# Reading a Nanobody Interface on a Streptomyces Tetratricopeptide Repeat Protein

The target is a tetratricopeptide repeat protein from unclassified Streptomyces; the sequence shown may be one domain of it.

Target sequence: TARNSLASSYRQAGRTREAITIEERVVADRERLLGGEHPHTLTARANLATSYWQAGRTEESIDLLEQVAADTERLLGGDHPSTLTARHNLATSYQQAGRTEESIDL

Starting nanobody, the first baseline: QVQLVESGGGLVQAGGSLRLSCAASRSISNIDFMGWYRQAPGKQRELVADISDRGSTFYADSVKGRFTIARDNAKNTAYLQMNSLKPEDTAVYYCNALLFAEGFAELWGQGTQVTVSS

The predicted pose of the binder on its target:
């Protein structure tokens, strides 16, 4: 919990590499202690995905967001508002990644 | 800021029961999961039980059959009924809440002590 709060502070300060280092450890620890399908492991992955996105690591971010959306649906159901939110966030990320690739080609 | 407030801890003899309560300090949007973790001296904090806003529950193996989690979504309150308590259940019990639609935020209570004497 304290490491998760510190990572969030680093991210808000623009220190994305430091945030990622902490968040990767939190994800690994929660997977080991709670299991890969536990809601707290899910929140850790979502936070890491945000940091990957800010660092320009879009493919890694989208991979995690896909897991988050699938796990949210499994945990809460397909019609749950939080599942719909997770799917929307993933769709937005796909769209922005496509626009990013188009900008690079110009 | 929203705070989680625990109550119901205390000292109890082995074999006894306690009921923990955890309430959010004000009305907030949907809380996807509420649950309890516990931490004994010198040990890592461990999950005890959690419950989704749809009623799906999870229990640690060490408490299955003895503890029951429930929640009242209208009051944003969770309850942990702890029966057949053992000295090994002695710990600080922390309530938590997960808000997936709020950036996957995690809220934690300050903890309530449960002590089970032999």
């Amino acid at each position: 919990t304290a490491r998760n709060s510190l990572a969030s502070s680093y991210r808000q300060a623009g220190r994305t590499r430091e945030a990622i280092t902490i968040e990767e450890r939190v994800v690994a620890d929660r997977e080991r202690l709670l299991g890969g399908e536990h809601p707290h492991t899910l929140t850790a992955r979502a936070n890491l995905a945000t940091s990957y996105w800010q660092a320009g690591r879009t493919e890694e971010s989208i991979d995690l967001l896909e897991q988050v959306a699938a796990d949210t649906e499994r945990l809460l159901g397909g019609d749950h508002p939080s599942t719909l939110t997770a799917r929307h966030n993933l769709a937005t990320s796909y769209q922005q990644a496509g626009r990013t690739e188009e900008s690079i080609d110009l | 800021q929203v705070q989680l407030v625990e109550s119901g801890g205390g000292l109890v003899q082995a074999g006894g029961s306690l009921r923990l309560s955890c309430a959010a300090s004000r009305s907030i949007s949907n809380i996807d999961f509420m649950g309890w973790y516990r931490q004994a001296p010198g040990k890592q904090r461990e999950l005890v039980a959690d419950i989704s806003d749809r009623g799906s529950t999870f229990y640690a193996d060490s408490v299955k059959g003895r503890f029951t989690i429930a929640r009242d979504n209208a009051k944003n309150t969770a309850y942990l009924q702890m029966n057949s308590l053992k000295p090994e259940d002695t710990a600080v019990y922390y309530c938590n809440a997960l808000l997936f639609a709020e950036g996957f935020a995690e809220l934690w209570g300050q903890g309530t002590q449960v002590t089970v004497s032999s």

Every structure and every binding outcome here is computed, and none has been measured. Residues are numbered sequentially along each chain.

## The CDR3 loop

Q: Leu98 of the binder sits in CDR3 and packs against the target's Pro39, His40 and Thr43. What does L98H do?

A: The calculation strongly disfavors it, and the baseline stays. The model can no longer place the binder reliably, so no new contacts can be read for His98. A likely reason is that histidine is more polar than leucine and gives up greasy contact, notably beside Pro39.

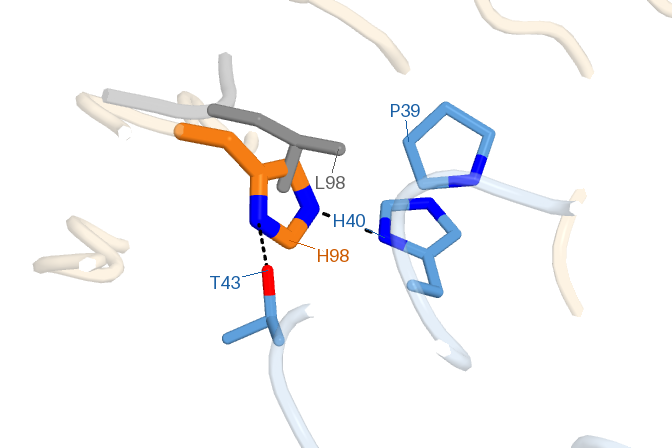
Close-up of L98H with the target's Pro39, His40 and Thr43 in blue, the old side chain in gray and the new one in orange. Here and below, any dashes link polar atoms that lie close in one sampled model; only those that persist from model to model count as bonds in the text.

Q: Gly103, also in the binder's CDR3, has only marginal contact with the target's Asn47. How does G103P fare?

A: It falls far behind in the prediction, so Gly103 is kept. No dependable placement comes out for the proline design. Since the old residue touches so little, lost contact hardly explains this; proline's rigid backbone, in place of flexible glycine, may disturb the loop.

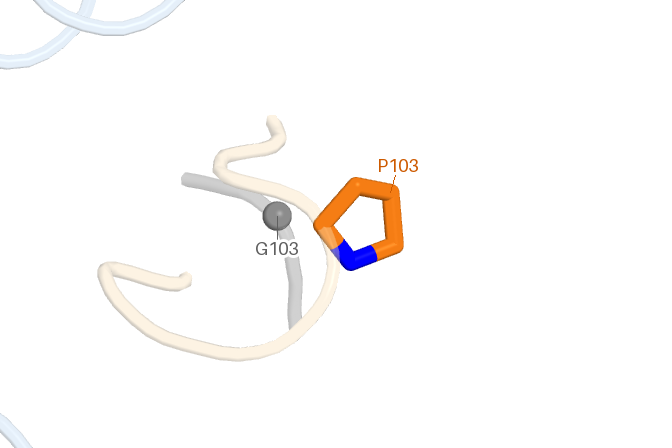
Close-up of G103P, where no target residue is close enough to be drawn.

Q: Next to it in the binder is Phe104, whose ring packs on the target's Thr43, Ala46 and Val68. What follows from F104R?

A: Binding is predicted to diminish greatly, and the baseline is unchanged. The position of the binder on the target becomes uncertain in the model. Arginine brings a positive charge to a spot lined partly by the nonpolar Ala46 and Val68, which probably suits it poorly.

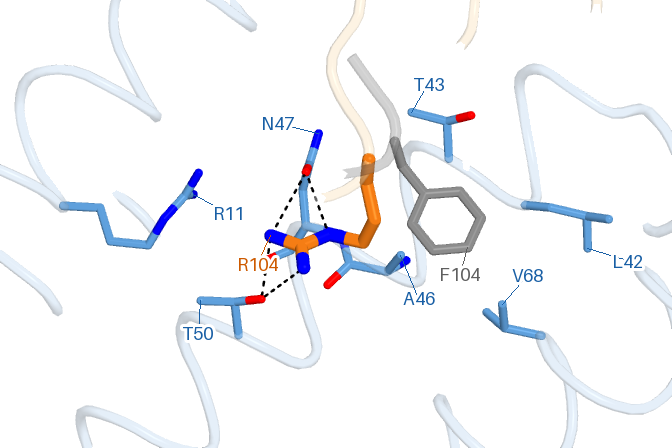
Close-up of F104R with the target's Arg11, Leu42, Thr43, Ala46, Asn47, Thr50 and Val68.

Q: Gly103 of the binder, at the fringe of the target's Asn47, can also take a side chain with a ring. What does G103H do?

A: The prediction calls it about even with the baseline, which therefore stays as it is. His103 still only grazes Asn47. The site seems to have room for a larger side chain, but histidine finds no useful new contact there, which may be why nothing shifts.

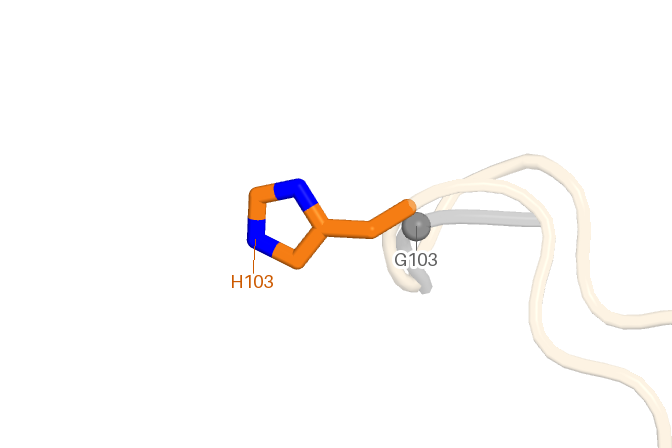
Close-up of G103H, where no target residue is close enough to be drawn.

Q: Phe104 of the binder, against the target's Thr43, Ala46 and Val68, can also be swapped for a small acid. How does F104D compare?

A: It is heavily disfavored by the calculation, and Phe104 remains. Once more the model offers no trustworthy arrangement of the two proteins. Aspartate is both smaller and charged, so it likely cannot replace the ring's greasy contact with Ala46 and Val68.

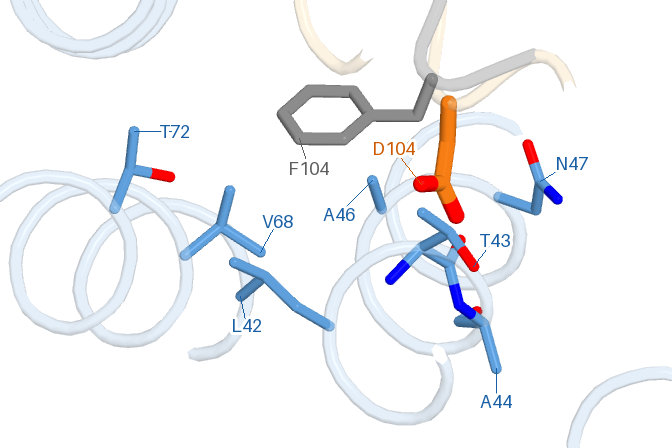
Close-up of F104D, with the variant laid onto the earlier design's pose and the target's Leu42, Thr43, Ala44, Ala46, Asn47, Val68 and Thr72 drawn.

## CDR1 and CDR2

Q: Asp32 in the binder's CDR1 packs on the target's Leu76 and hydrogen-bonds to its Ser82. What happens when its charge is reversed, in D32R?

A: This design comes out far behind in the prediction and is dropped. The model loses confidence in how the binder docks, so Arg32 has no contacts worth reading. Arginine is longer and carries the opposite charge, and it probably cannot stand in for the compact acid beside Ser82.

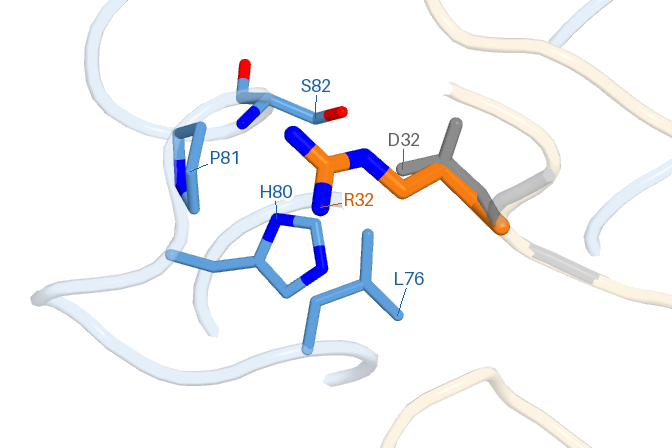
Close-up of D32R, with the variant laid onto the earlier design's pose and the target's Leu76, His80, Pro81 and Ser82 drawn.

Q: Arg54 lies in the binder's CDR2 and packs on the target's His80. What does R54V bring?

A: It is favored by the calculation, and Val54 becomes part of the baseline. The valine packs on the target's Leu76 instead of His80. Elsewhere in the binder, Phe58 gains contact with Pro39 and Leu75, and Phe104 with Leu42. A small greasy side chain plausibly suits Leu76 better than a charged one does.

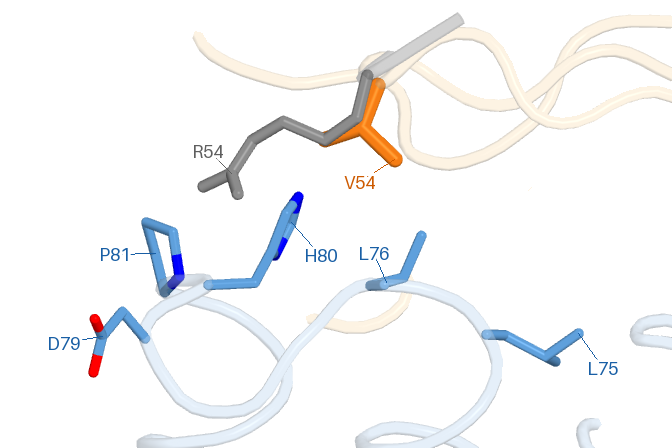
Close-up of R54V with the target's Leu75, Leu76, Asp79, His80 and Pro81.

## CDR3 and CDR1 on the new baseline

Q: With Val54 in place, Leu98 of the binder still packs on the target's Pro39, His40 and Thr43. How does L98N do?

A: Predicted binding drops sharply, and the baseline keeps Leu98. The computed complex has no well-defined pose. Asparagine is close to leucine in size but polar, so the loss of greasy character is the likelier cause, in keeping with the histidine design at this position.

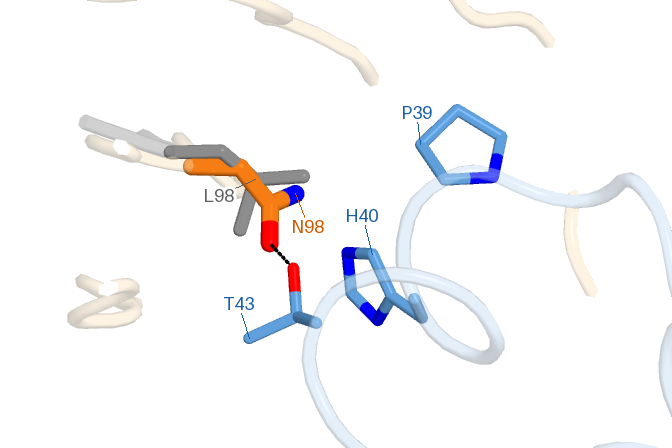
Close-up of L98N with the target's Pro39, His40 and Thr43.

Q: Phe33 in the binder's CDR1 packs on the target's Pro39, Leu75 and Leu76. What does F33Q do there?

A: The calculation disfavors it by a wide margin, and Phe33 stays. No arrangement of the complex stands out as believable. All three target neighbors are nonpolar, so a polar glutamine in place of an aromatic ring is probably a poor match.

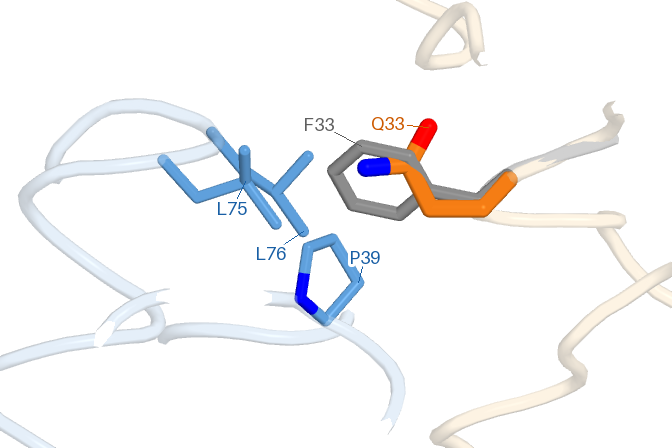
Close-up of F33Q with the target's Pro39, Leu75 and Leu76.

Q: Asp32 of the binder, with its packing on the target's Leu76 and hydrogen bond to Ser82, can also become aromatic. What of D32Y?

A: It lands far behind the baseline in the prediction and is not carried forward. Here too, the model cannot settle where the binder sits. Tyrosine can form hydrogen bonds, but it is much bulkier than aspartate and uncharged. Along with the arginine result, this hints that a small acid matters here.

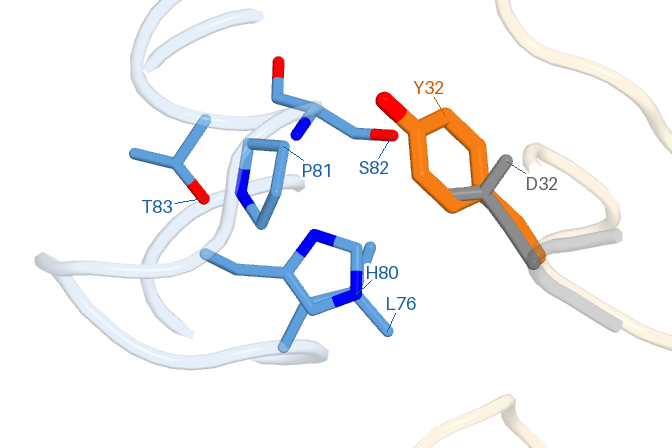
Close-up of D32Y, with the variant laid onto the earlier design's pose and the target's Leu76, His80, Pro81, Ser82 and Thr83 drawn.

Q: Phe100 of the binder's CDR3 reaches the target's Leu42, Thr43, Thr72, Leu76 and Ser82. What does trimming it do, in F100V?

A: The change is predicted to diminish binding severely, so the phenylalanine is retained. The docked position is left unresolved. Valine is still greasy but much smaller, and it probably cannot cover so broad a set of neighbors.

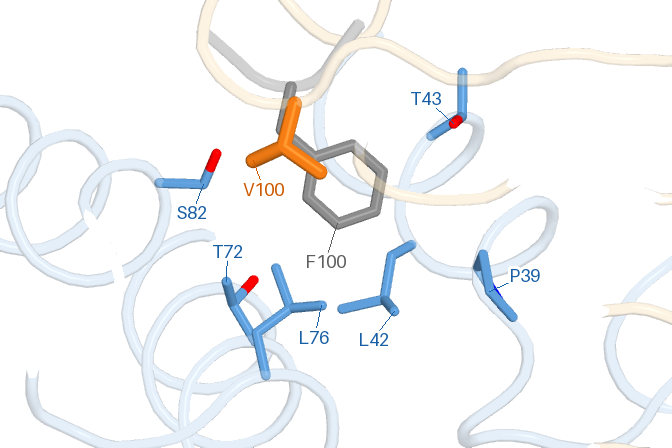
Close-up of F100V with the target's Pro39, Leu42, Thr43, Thr72, Leu76 and Ser82.

Q: Phe104 of the binder now touches the target's Leu42 as well as Thr43, Ala46 and Val68. How does F104I, a greasy replacement, perform?

A: It comes out far behind in the prediction, and the baseline holds. The model gives no placement firm enough to interpret. As isoleucine is itself nonpolar, greasiness alone seems not to be enough; the larger, aromatic ring of phenylalanine likely matters too.

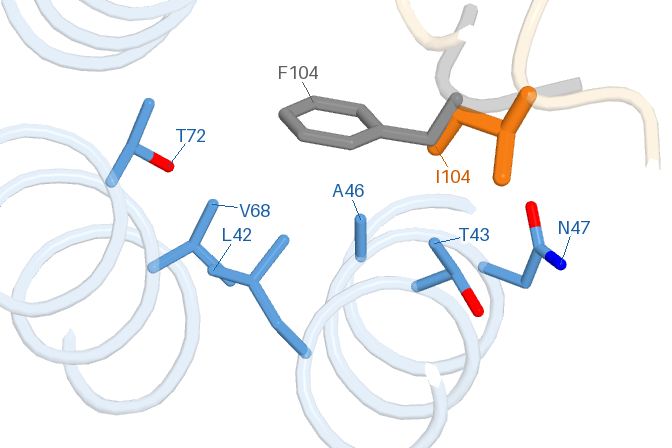
Close-up of F104I with the target's Leu42, Thr43, Ala46, Asn47, Val68 and Thr72.

Q: Asn96, at the start of the binder's CDR3, packs on the target's His40 and hydrogen-bonds to it. What does N96L do?

A: It is predicted to boost binding, and Leu96 joins Val54 in the baseline. Leu96 keeps the packing on His40 but not the hydrogen bond. Meanwhile the binder's Glu106 gains a hydrogen bond and packing with His40, and Phe100 gains Pro39, while Phe58 loses its packing on His38, Pro39 and Leu75. Greasy contact at position 96 may help, though the shifts elsewhere blur the cause.

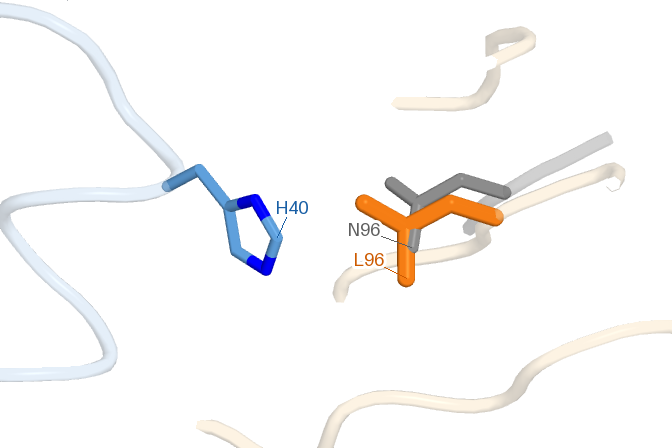
Close-up of N96L with the target's His40.

## The far edge of CDR2

Q: Phe58 in the binder's CDR2 is now left with only slight contact to the target's His38. What does F58E do?

A: The calculation favors it, and Glu58 enters the baseline beside Val54 and Leu96. The new side chain forms a hydrogen bond to His38. An acid can pair well with a histidine, which offers a plausible reason for the gain.

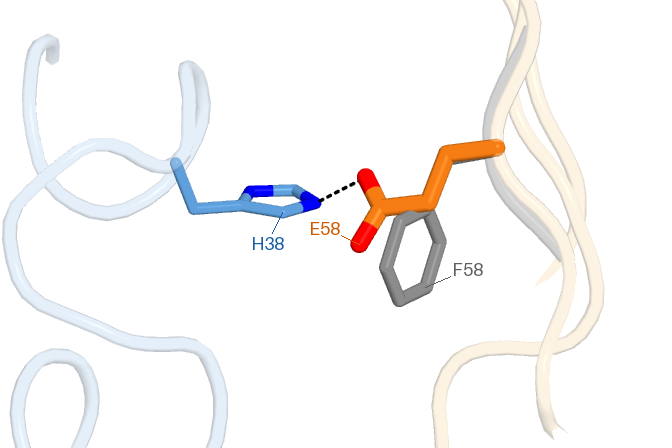
Close-up of F58E with the target's His38.

Q: Glu58 of the binder holds that hydrogen bond to the target's His38. What does E58H change?

A: The prediction finds no real difference, so Glu58 remains in the baseline. His58 packs on the target's His38 and Pro39 in place of the hydrogen bond. The two kinds of contact may roughly offset each other.

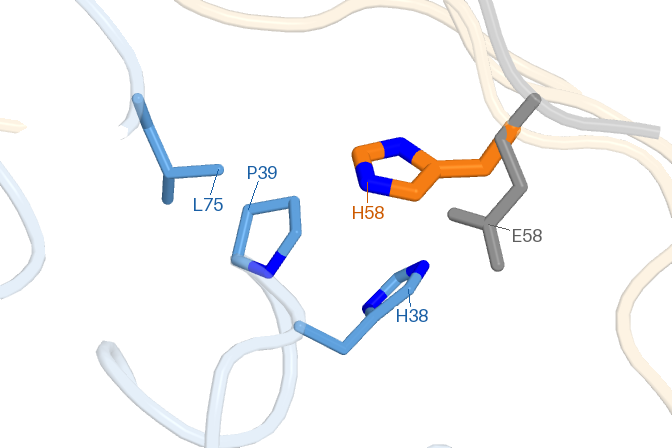
Close-up of E58H with the target's His38, Pro39 and Leu75.

## CDR3 once more

Q: Leu96 of the binder packs on the target's His40. How does the aromatic L96Y compare?

A: It comes out behind in the prediction, and Leu96 stays. Tyr96 still packs on His40, but the surroundings shift: the binder's Tyr37 gains Leu34, while Leu47 loses Leu34, Glu58 loses its hydrogen bond to His38, and Phe100 loses Pro39. Tyrosine's extra bulk may be what disturbs these neighbors.

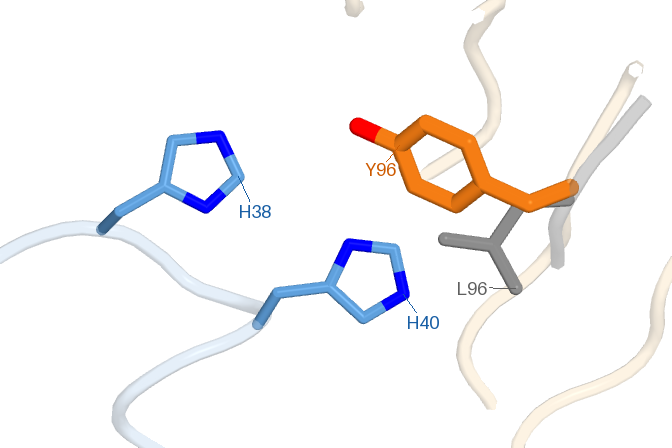
Close-up of L96Y with the target's His38 and His40.

Q: Phe100 of the binder now packs on the target's Pro39, Leu42, Thr43, Thr72 and Leu76. What does F100L do?

A: The calculation disfavors it, and the baseline is kept. Leu100 holds on to Leu42 alone, while the binder's neighboring Ala101 picks up Thr85. Leucine is greasy but smaller than phenylalanine and has no ring, so it likely reaches less of this surface.

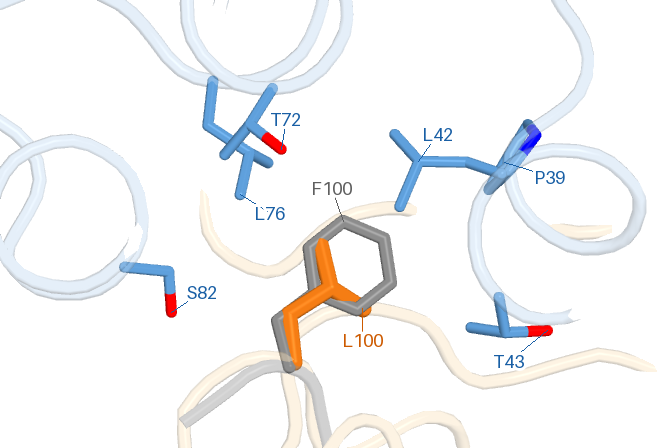
Close-up of F100L with the target's Pro39, Leu42, Thr43, Thr72, Leu76 and Ser82.

## The whole interface

The best design overall is the last baseline, which carries R54V, N96L and F58E. It comes out far ahead of the starting nanobody in the prediction, and its modelled interface is a confident one.

Final nanobody: QVQLVESGGGLVQAGGSLRLSCAASRSISNIDFMGWYRQAPGKQRELVADISDVGSTEYADSVKGRFTIARDNAKNTAYLQMNSLKPEDTAVYYCLALLFAEGFAELWGQGTQVTVSS

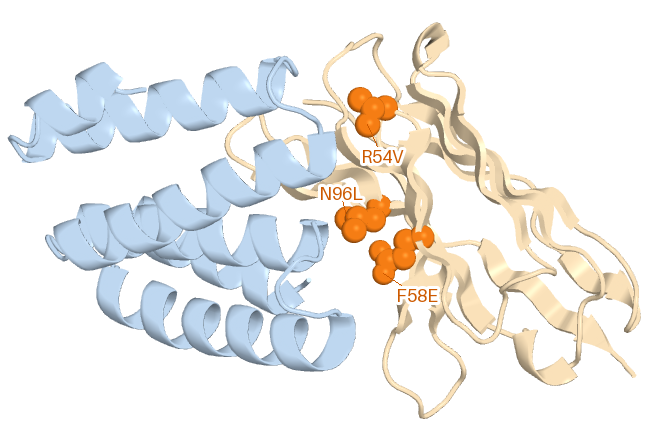
The whole final complex, with the target in pale blue, the binder in pale orange and the side chains that differ from the start as orange spheres.

## What this target wants from a binder

The predictions favor a greasy, largely aromatic core. Binder positions 33, 100 and 104 each want phenylalanine among the residues tried. Position 33 faces the target's Pro39, Leu75 and Leu76, and glutamine fails there. At 100, both valine and leucine fall short, so size appears to count. At 104, arginine, aspartate and isoleucine all do badly, so neither a charge nor a smaller greasy side chain is a good substitute.

Leucine suits position 98, against Pro39, His40 and Thr43; polar histidine and asparagine are best avoided. Leucine is also preferred at 96, over both asparagine and tyrosine, although contacts elsewhere move with each change. At 54, valine beside Leu76 is favored over arginine.

Around this core, polar groups have specific places. Position 32 wants its aspartate, near Leu76 and Ser82, rather than arginine or tyrosine. Position 58 is more forgiving: glutamate is favored over phenylalanine, and histidine does about as well as glutamate. Position 103 accepts glycine or histidine, but proline should be avoided.

Other contacts look useful but are untested by any change. In the final model, the binder's Glu106 forms a salt bridge with Arg30 and hydrogen bonds to Asn4, His40 and Thr43, while Asp50 and Asp53 hydrogen-bond to His38 and His80. Keeping these acids is a sensible default, not a demonstrated need.